Shaping a nanobody against a Curtobacterium DUF2922 protein

The surface that this nanobody covers on its target, a DUF2922 domain-containing protein from Curtobacterium, is a helical face bordered by loops. The helical part runs from charged side chains to mostly nonpolar ones, while the loops offer a mixture of charges, hydroxyl groups and hydrophobic side chains.

Target sequence: MADPIFEQVFTVARGDEAITSYQMTQAKAEADLARVQAAMVTASLTPDIVLATVEKTTTYGKPIPITA

Starting nanobody sequence: QVQLQESGGGLVQAGGSLRLSCAASGRSFKIIFMGWFRQAPGKEREFVAAIIWLDGSTKYVDSVKGRFTISRDNSKNTVYLEMNSLKPEDTAVYYCGAFVEVYLGDGDSTPDFYWGQGTQVTVSS

Backbone model:
Amino acid sequence: MADPIFEQVFTVARGDEAITSYQMTQAKAEADLARVQAAMVTASLTPDIVLATVEKTTTYGKPIPITA
Amino acid sequence: QVQLQESGGGLVQAGGSLRLSCAASGRSFKIIFMGWFRQAPGKEREFVAAIIWLDGSTKYVDSVKGRFTISRDNSKNTVYLEMNSLKPEDTAVYYCGAFVEVYLGDGDSTPDFYWGQGTQVTVSS
């Protein structure tokens, strides 16, 4: 079994769910937050959004042989 | 990119009803919210109604509350505007607007607004 891989990614969340793609940099997710907030205000929606940090852990299982 | 196609506009007598539809299509996208805006001749485009895709929360301009209903069909990427008790002052071109994240092949994604071409609604007295 391979060692776990830990990654920190960022997103814009509403409640406890992501509403944008996960981003590898905080700066990009902050730009997304500003865009979503401005757009929701323009559409008279209540944003209720936050920047969220998501810790991603990946563990690979047994290799599956690939045959041609 | 995402394309928005409105339908359902037309001519109707005051007190009548119409149902507008707007279907979003394109490659690999995620809708954040969709809404309806309208523009009467000589006026600026104004907000009518919107729906947040994640939880279905809605908002309406005061002048249409109780008469218009926005709804969505997630499986068809389609938003609807059911317009009842129509008045001559509802006459306008109705535009579908969507705030959508498009997933590009290089892993880049940026949420942005997309607009339809509009559908005419004319309410005669």

Every structure here is computed, and every verdict on binding is a prediction from the modelled interface rather than a measurement. Numbering is sequential along each chain and follows no antibody scheme. Target residues are identified as such, and all others belong to the binder, whose binding loops are CDR1, CDR2 and CDR3. Each variant is made from, and compared with, the parent sequence, meaning the best design so far.

Once Ile31 is changed to Pro, Ser57 to Thr and Asp112 to Glu, the predicted interaction stays about as it was. Positions 31 and 57 have little or no contact with the target before or after. In CDR3, Asp112 forms a salt bridge with target Arg35 that the longer Glu fails to keep, suggesting that the bridge is dispensable here. The parent sequence stands.

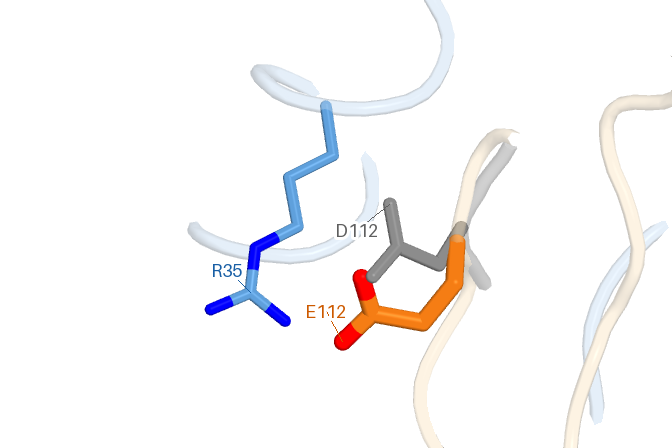
Asp112 to Glu beside target Arg35, with the old side chain in gray, the new one in orange and the target in blue. These views use one predicted model apiece and draw its polar contacts as dashes; a bond that most other predictions lack is treated as absent in the text.

Phe33 to Met with Asp55 to Arg counts as a predicted setback for binding. Phe33 in CDR1 rests against target Ala39, Met40, Ala43 and Leu45, and Asp55 in CDR2 pairs with target Arg14. The variant cannot be placed reliably on the target. Either losing the ring or setting one positive charge near another could be responsible.

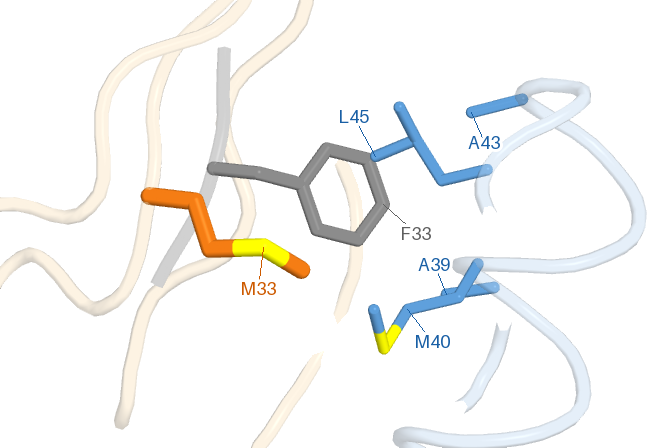
Phe33 to Met, with target Ala39, Met40, Ala43 and Leu45.

For Ser109 to Thr, the computed effect on complex formation is negligible. This CDR3 serine hydrogen bonds to target Ser21 and Gln23 and, through its backbone, to target Lys28. Thr retains a hydroxyl but keeps only the bond to target Gln23, so the full network appears unnecessary. The mutation is not adopted.

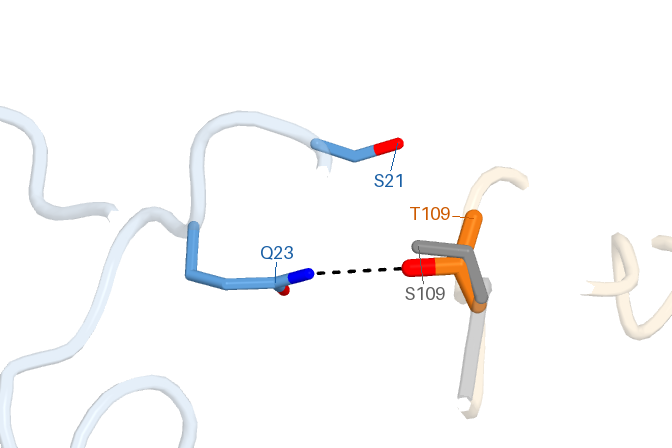
Ser109 to Thr, with target Ser21 and Gln23.

Were the binder to take on Ile32 to Leu and Ile52 to Leu, the expected result would be weaker binding. Residue 32 in CDR1 leaves target Val36 and only grazes target Ile19 and Thr20, while residue 52 in CDR2 still meets target Arg14 and Leu45. CDR3 also loses backbone hydrogen bonds to target Lys28 and Arg35. Moving a side-chain branch may be enough to disturb the fit.

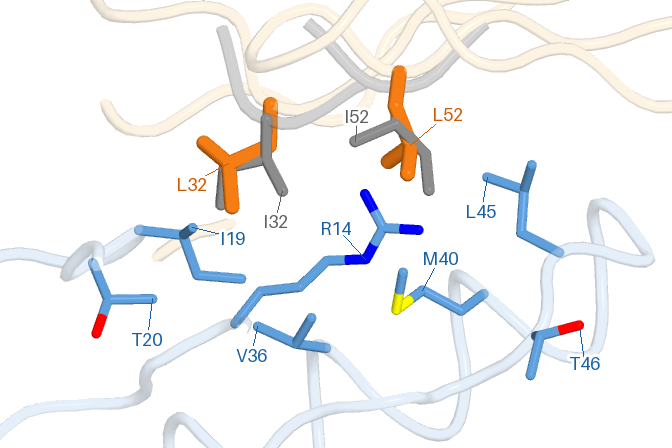
Ile32 to Leu and Ile52 to Leu, with target residues including Arg14, Ile19, Thr20, Val36 and Leu45.

A variant carrying Phe33 to Leu, Ser57 to Asp and Ser109 to Asp is predicted to be a weaker binder than its parent. It removes the aromatic ring from the target's nonpolar patch and adds negative charges to CDR2 and CDR3. No dependable model of the complex emerges, so contacts cannot show which mutation matters.

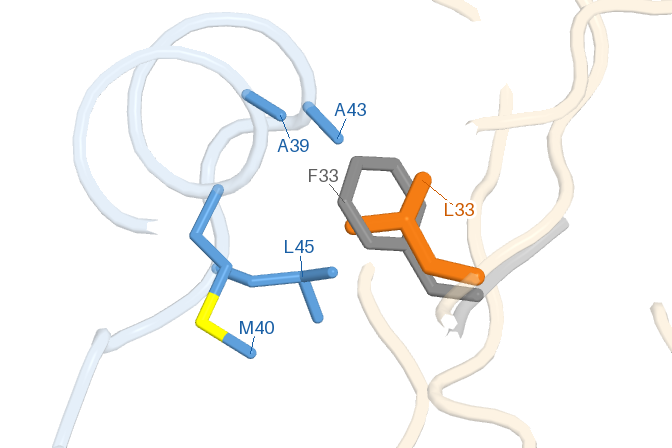
Phe33 to Leu, with target Ala39, Met40, Ala43 and Leu45.

According to the model, Phe113 to Trp likely enhances binding. Phe113 in CDR3 lies against target Ala39, and the larger indole keeps that contact while reaching target Thr42. Covering more of the helix probably explains the gain, which belongs to this mutation alone. Trp113 enters the parent sequence.

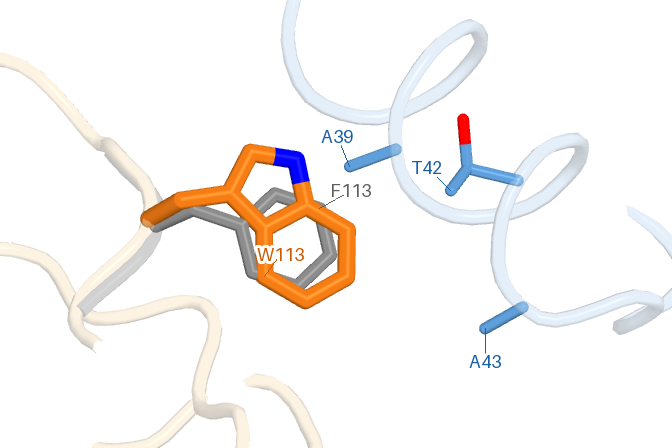
Phe113 to Trp, with target Ala39, Thr42 and Ala43.

Once Lys30 is changed to Ser, Phe99 to Asn and Ser109 to Asn, the modelled interaction is about as strong as before. Residue 30 in CDR1 lets go of target Ala18 and Ile19. Residue 99 in CDR3 gives up target Arg35 and Val36 but keeps Ala39, and Asn109 still hydrogen bonds to target Ser21. The contacts do not explain why these losses cost so little. The parent is retained.

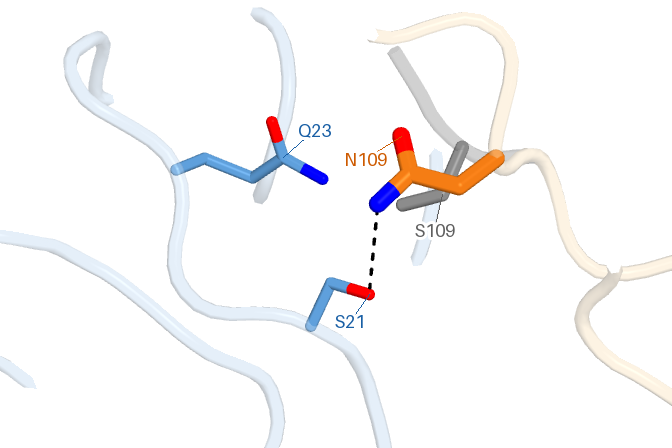
Ser109 to Asn, with target Ser21 and Gln23.

Glu101 to Lys with Pro111 to His amounts to a severe predicted loss. In the parent's CDR3, Glu101 hydrogen bonds to the side chain and backbone of target Ser21, and Pro111 sits against target Asp32 and Val36. Lys might seem a better neighbor than Glu for target Asp32, yet the variant finds no convincing bound arrangement. Lost hydrogen bond acceptors or a poorly fitting His could be the cause.

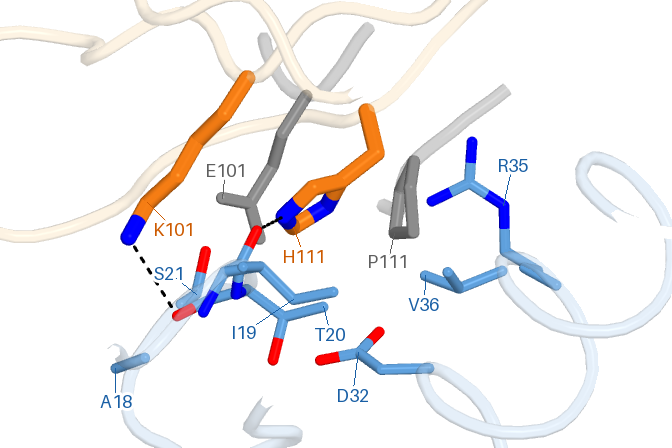
Glu101 to Lys and Pro111 to His, with target residues including Thr20, Ser21, Asp32 and Val36.

For Leu54 to Gln with Glu101 to Asn, the computed consequence is a gain in binding. Leu54 in CDR2 merely leans on target Arg14, Glu17 and Ile19, whereas the Gln amide hydrogen bonds to both charged residues and to the backbone of target Arg14. Asn101 trades the bonds to target Ser21 for one to the backbone of target Ile19, and removes a like charge near target Asp32. Either mutation could supply the gain, and both are carried forward.

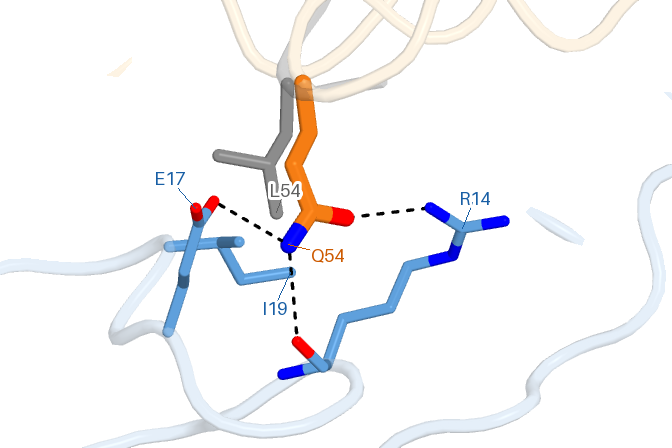
Leu54 to Gln, with target Arg14, Glu17 and Ile19.

Were the binder to take on Ser57 to Ile, Asp106 to Glu and Ser109 to Thr, little change in binding would be expected. Residue 57 still just brushes target Arg14, and residue 106 in CDR3 has no lasting contact in either form. Thr109 loses the serine's hydrogen bonds to target Ser21 and Gln23 without evident net cost. None of these mutations is kept.

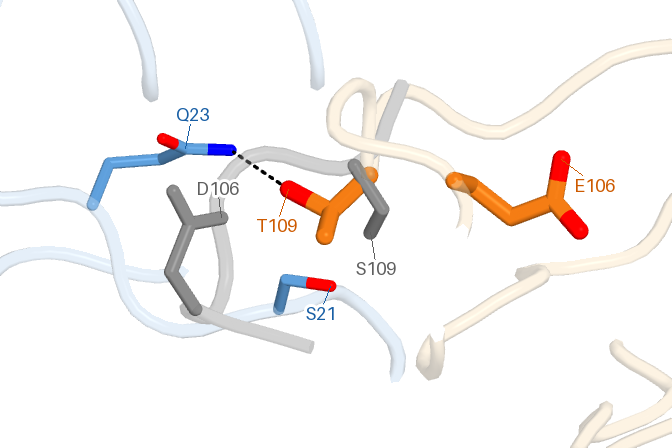
Ser109 to Thr and Asp106 to Glu, with target Ser21 and Gln23.

The Phe33 to Val variant is modelled as a weaker binder than its parent. Of the patch formed by target Ala39, Met40, Ala43 and Leu45, Val reaches only Leu45. Framework Phe37 also parts from target Ala43, and Ala50 from target Leu45. Hydrophobic character alone seems insufficient when the side chain is too short to span the patch.

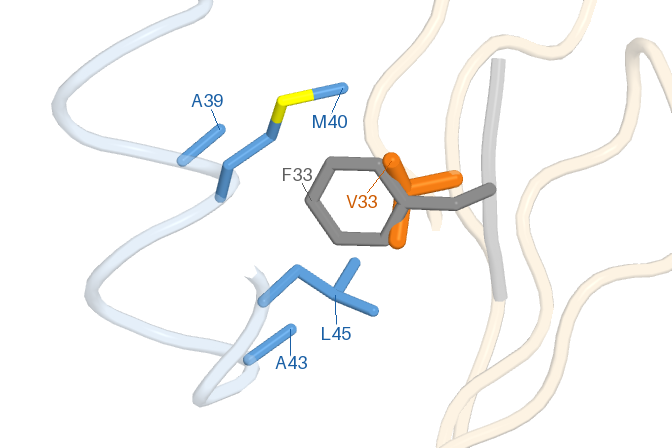
Phe33 to Val, with target Ala39, Met40, Ala43 and Leu45.

By the model's account, Phe33 to Tyr with Gly107 to Arg likely diminishes binding a great deal. Tyr brings a hydroxyl to the nonpolar patch, and Arg puts bulk and charge where a flexible CDR3 glycine skims target Tyr22. Either could be disruptive, but the complex is too uncertain to reveal new contacts.

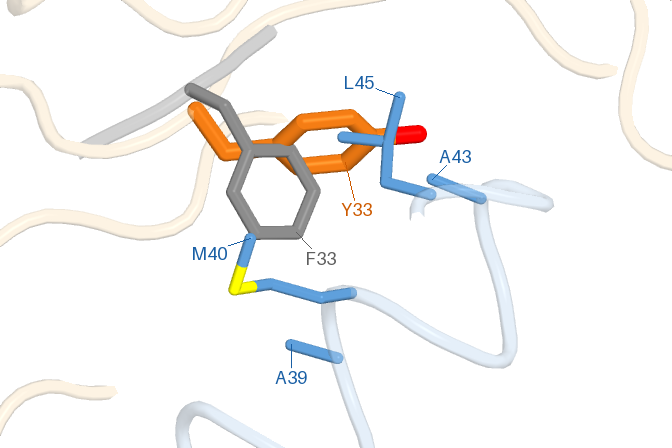
Phe33 to Tyr, with target Ala39, Met40, Ala43 and Leu45.

Once Asn101 is changed back to Glu, Ser109 to Thr and Pro111 to Val, the predicted interaction is strengthened. Glu101 recovers its bonds to target Ser21 despite the nearby target Asp32. Thr109 hydrogen bonds to target Gln23 and Lys28. Val111 keeps the proline's contact with target Asp32 and adds packing and a backbone hydrogen bond with target Arg35. Since Thr109 brings no gain in earlier variants, its neighbors may matter, but no single mutation can be credited. All three join the parent sequence.

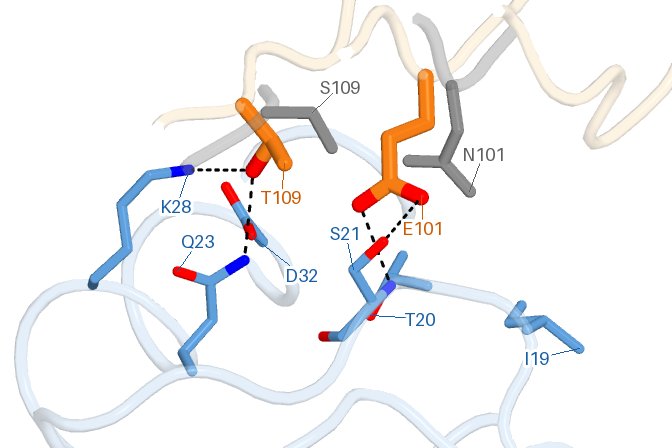
Asn101 to Glu and Ser109 to Thr, with target Ile19, Thr20, Ser21, Gln23, Lys28 and Asp32.

Were the binder to take on Thr109 to Leu, the expected result would be reduced binding. Lacking a hydroxyl, Leu loses the bonds to target Gln23 and Lys28 and makes only glancing contact. Val111 also separates from target Asp32, and the salt bridge from Asp112 to target Arg35 breaks. A larger, nonpolar residue apparently unsettles this stretch of CDR3.

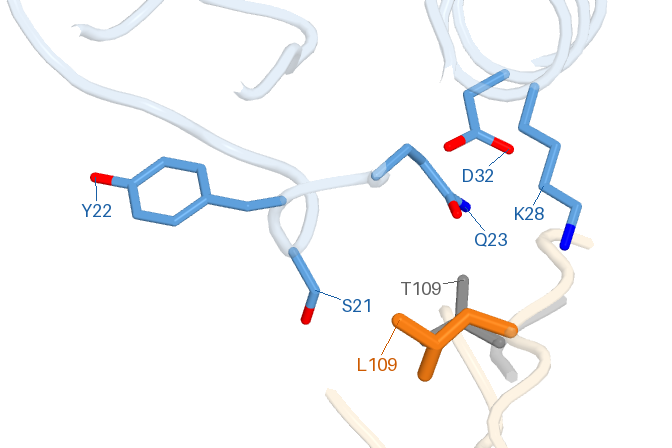
Thr109 to Leu, with target Ser21, Tyr22, Gln23, Lys28 and Asp32.

A variant combining Ile52 to Val, Asp55 to Pro and Phe99 to Leu is predicted to be by far the weaker binder. Val52 no longer reaches target Leu45, Pro55 cannot form the salt bridge with target Arg14, and Gln54 loses its bond to that arginine's backbone. Leu99 keeps target Val36 and Ala39 but drops Arg35. Because an earlier variant tolerates Asn99, the CDR2 mutations are the likelier cause.

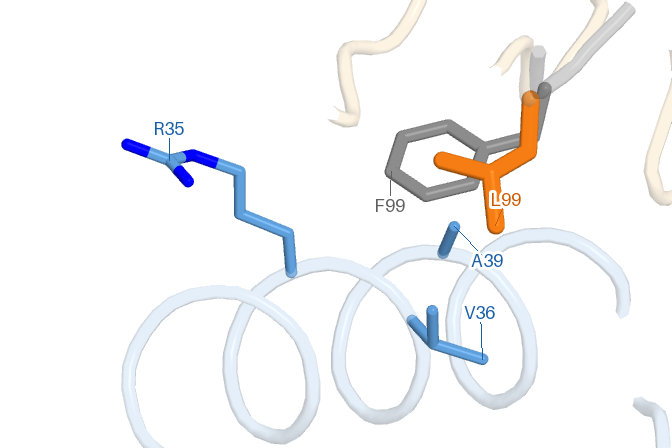
Phe99 to Leu, with target Arg35, Val36 and Ala39.

The model indicates that Lys30 to Gln, Asp55 to Gln and Val111 to Trp together likely weaken binding sharply. Residue 30 loses its hold on target Ile19, while Gln55 replaces the salt bridge with hydrogen bonds to target Arg14 and Glu17. Trp111 reaches target Thr20 but forfeits the backbone bond to target Arg35. Phe33 also loses target Ala43, and Ile52 loses target Leu45, so the new contacts may come at the expense of the central fit.

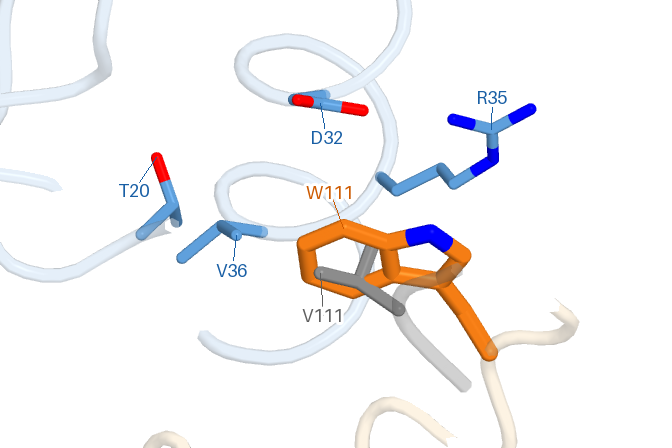
Val111 to Trp, with target Thr20, Asp32, Arg35 and Val36.

For Gln54 to Arg, the computed consequence for complex formation is a loss. Arg gains a salt bridge with target Glu17 but surrenders the hydrogen bonds to target Arg14 and the contact with target Ile19. A neutral amide, able to both donate and accept hydrogen bonds, probably suits this pair of opposite charges better.

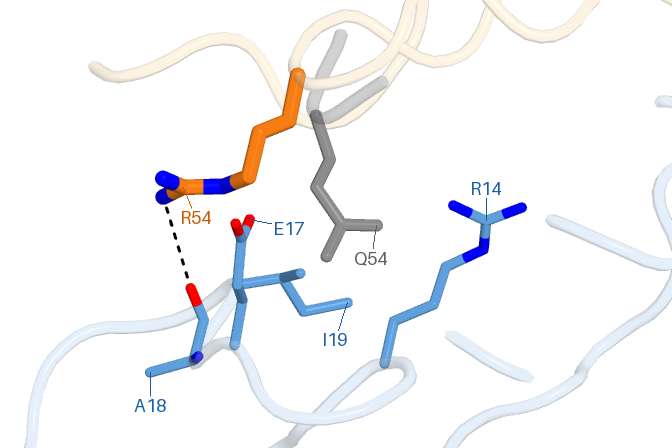
Gln54 to Arg, with target Arg14, Glu17, Ala18 and Ile19.

Phe33 to Tyr on its own rates as a major predicted setback. The ring still meets target Met40 and Leu45, but it exchanges target Ala39 and Ala43 for Val36, and Ile32 loses its own contact with that valine. The only chemical difference is a hydroxyl, which this nonpolar site seems unable to accommodate.

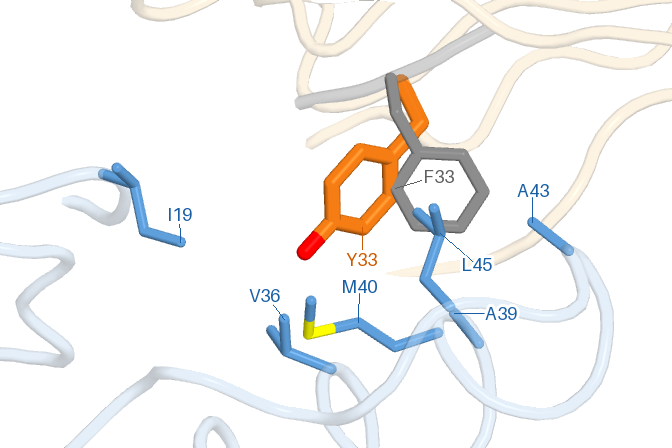
Phe33 to Tyr, with target Ile19, Val36, Ala39, Met40, Ala43 and Leu45.

The best design overall carries Leu54 to Gln, Ser109 to Thr, Pro111 to Val and Phe113 to Trp. Its interface is modelled with confidence, and it is predicted to bind far better than the starting nanobody.

Final sequence: QVQLQESGGGLVQAGGSLRLSCAASGRSFKIIFMGWFRQAPGKEREFVAAIIWQDGSTKYVDSVKGRFTISRDNSKNTVYLEMNSLKPEDTAVYYCGAFVEVYLGDGDTTVDWYWGQGTQVTVSS

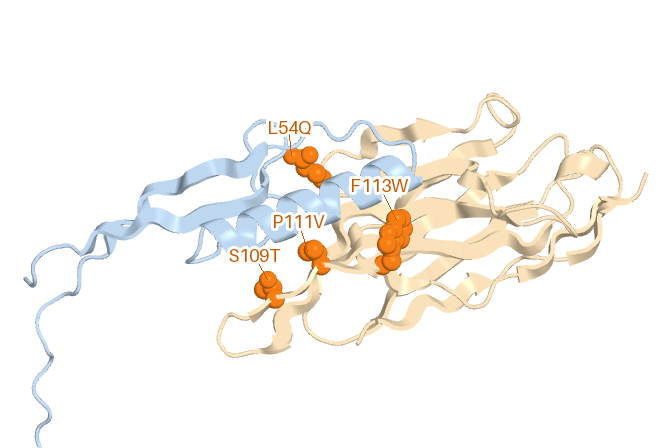
The final complex, with the target in pale blue, the binder in pale orange and the side chains that differ from the start as orange spheres.

The predictions favor a closely fitted hydrophobic center surrounded by polar contacts. Phe33 is the clearest requirement, covering target Ala39, Met40, Ala43 and Leu45, and the large ring of Trp113 extends the coverage to target Thr42. Ile32, Ile52 and Asp55 are best retained, although the evidence for them comes only from combined mutations. At the edges, the predictions favor a neutral amide at position 54 for target Arg14 and Glu17, and a small polar residue at 109, with Glu101, Thr109 and Val111 preferred as a set. Positions 31, 57 and 106 appear tolerant, and some changes at 30, 99 and 112 carry no net cost. The predictions argue against shrinking residue 33 or giving it a hydroxyl, against Arg at 54 and Leu at 109, and, less certainly, against positive charge at 55 or 101 and bulky aromatic rings at 111.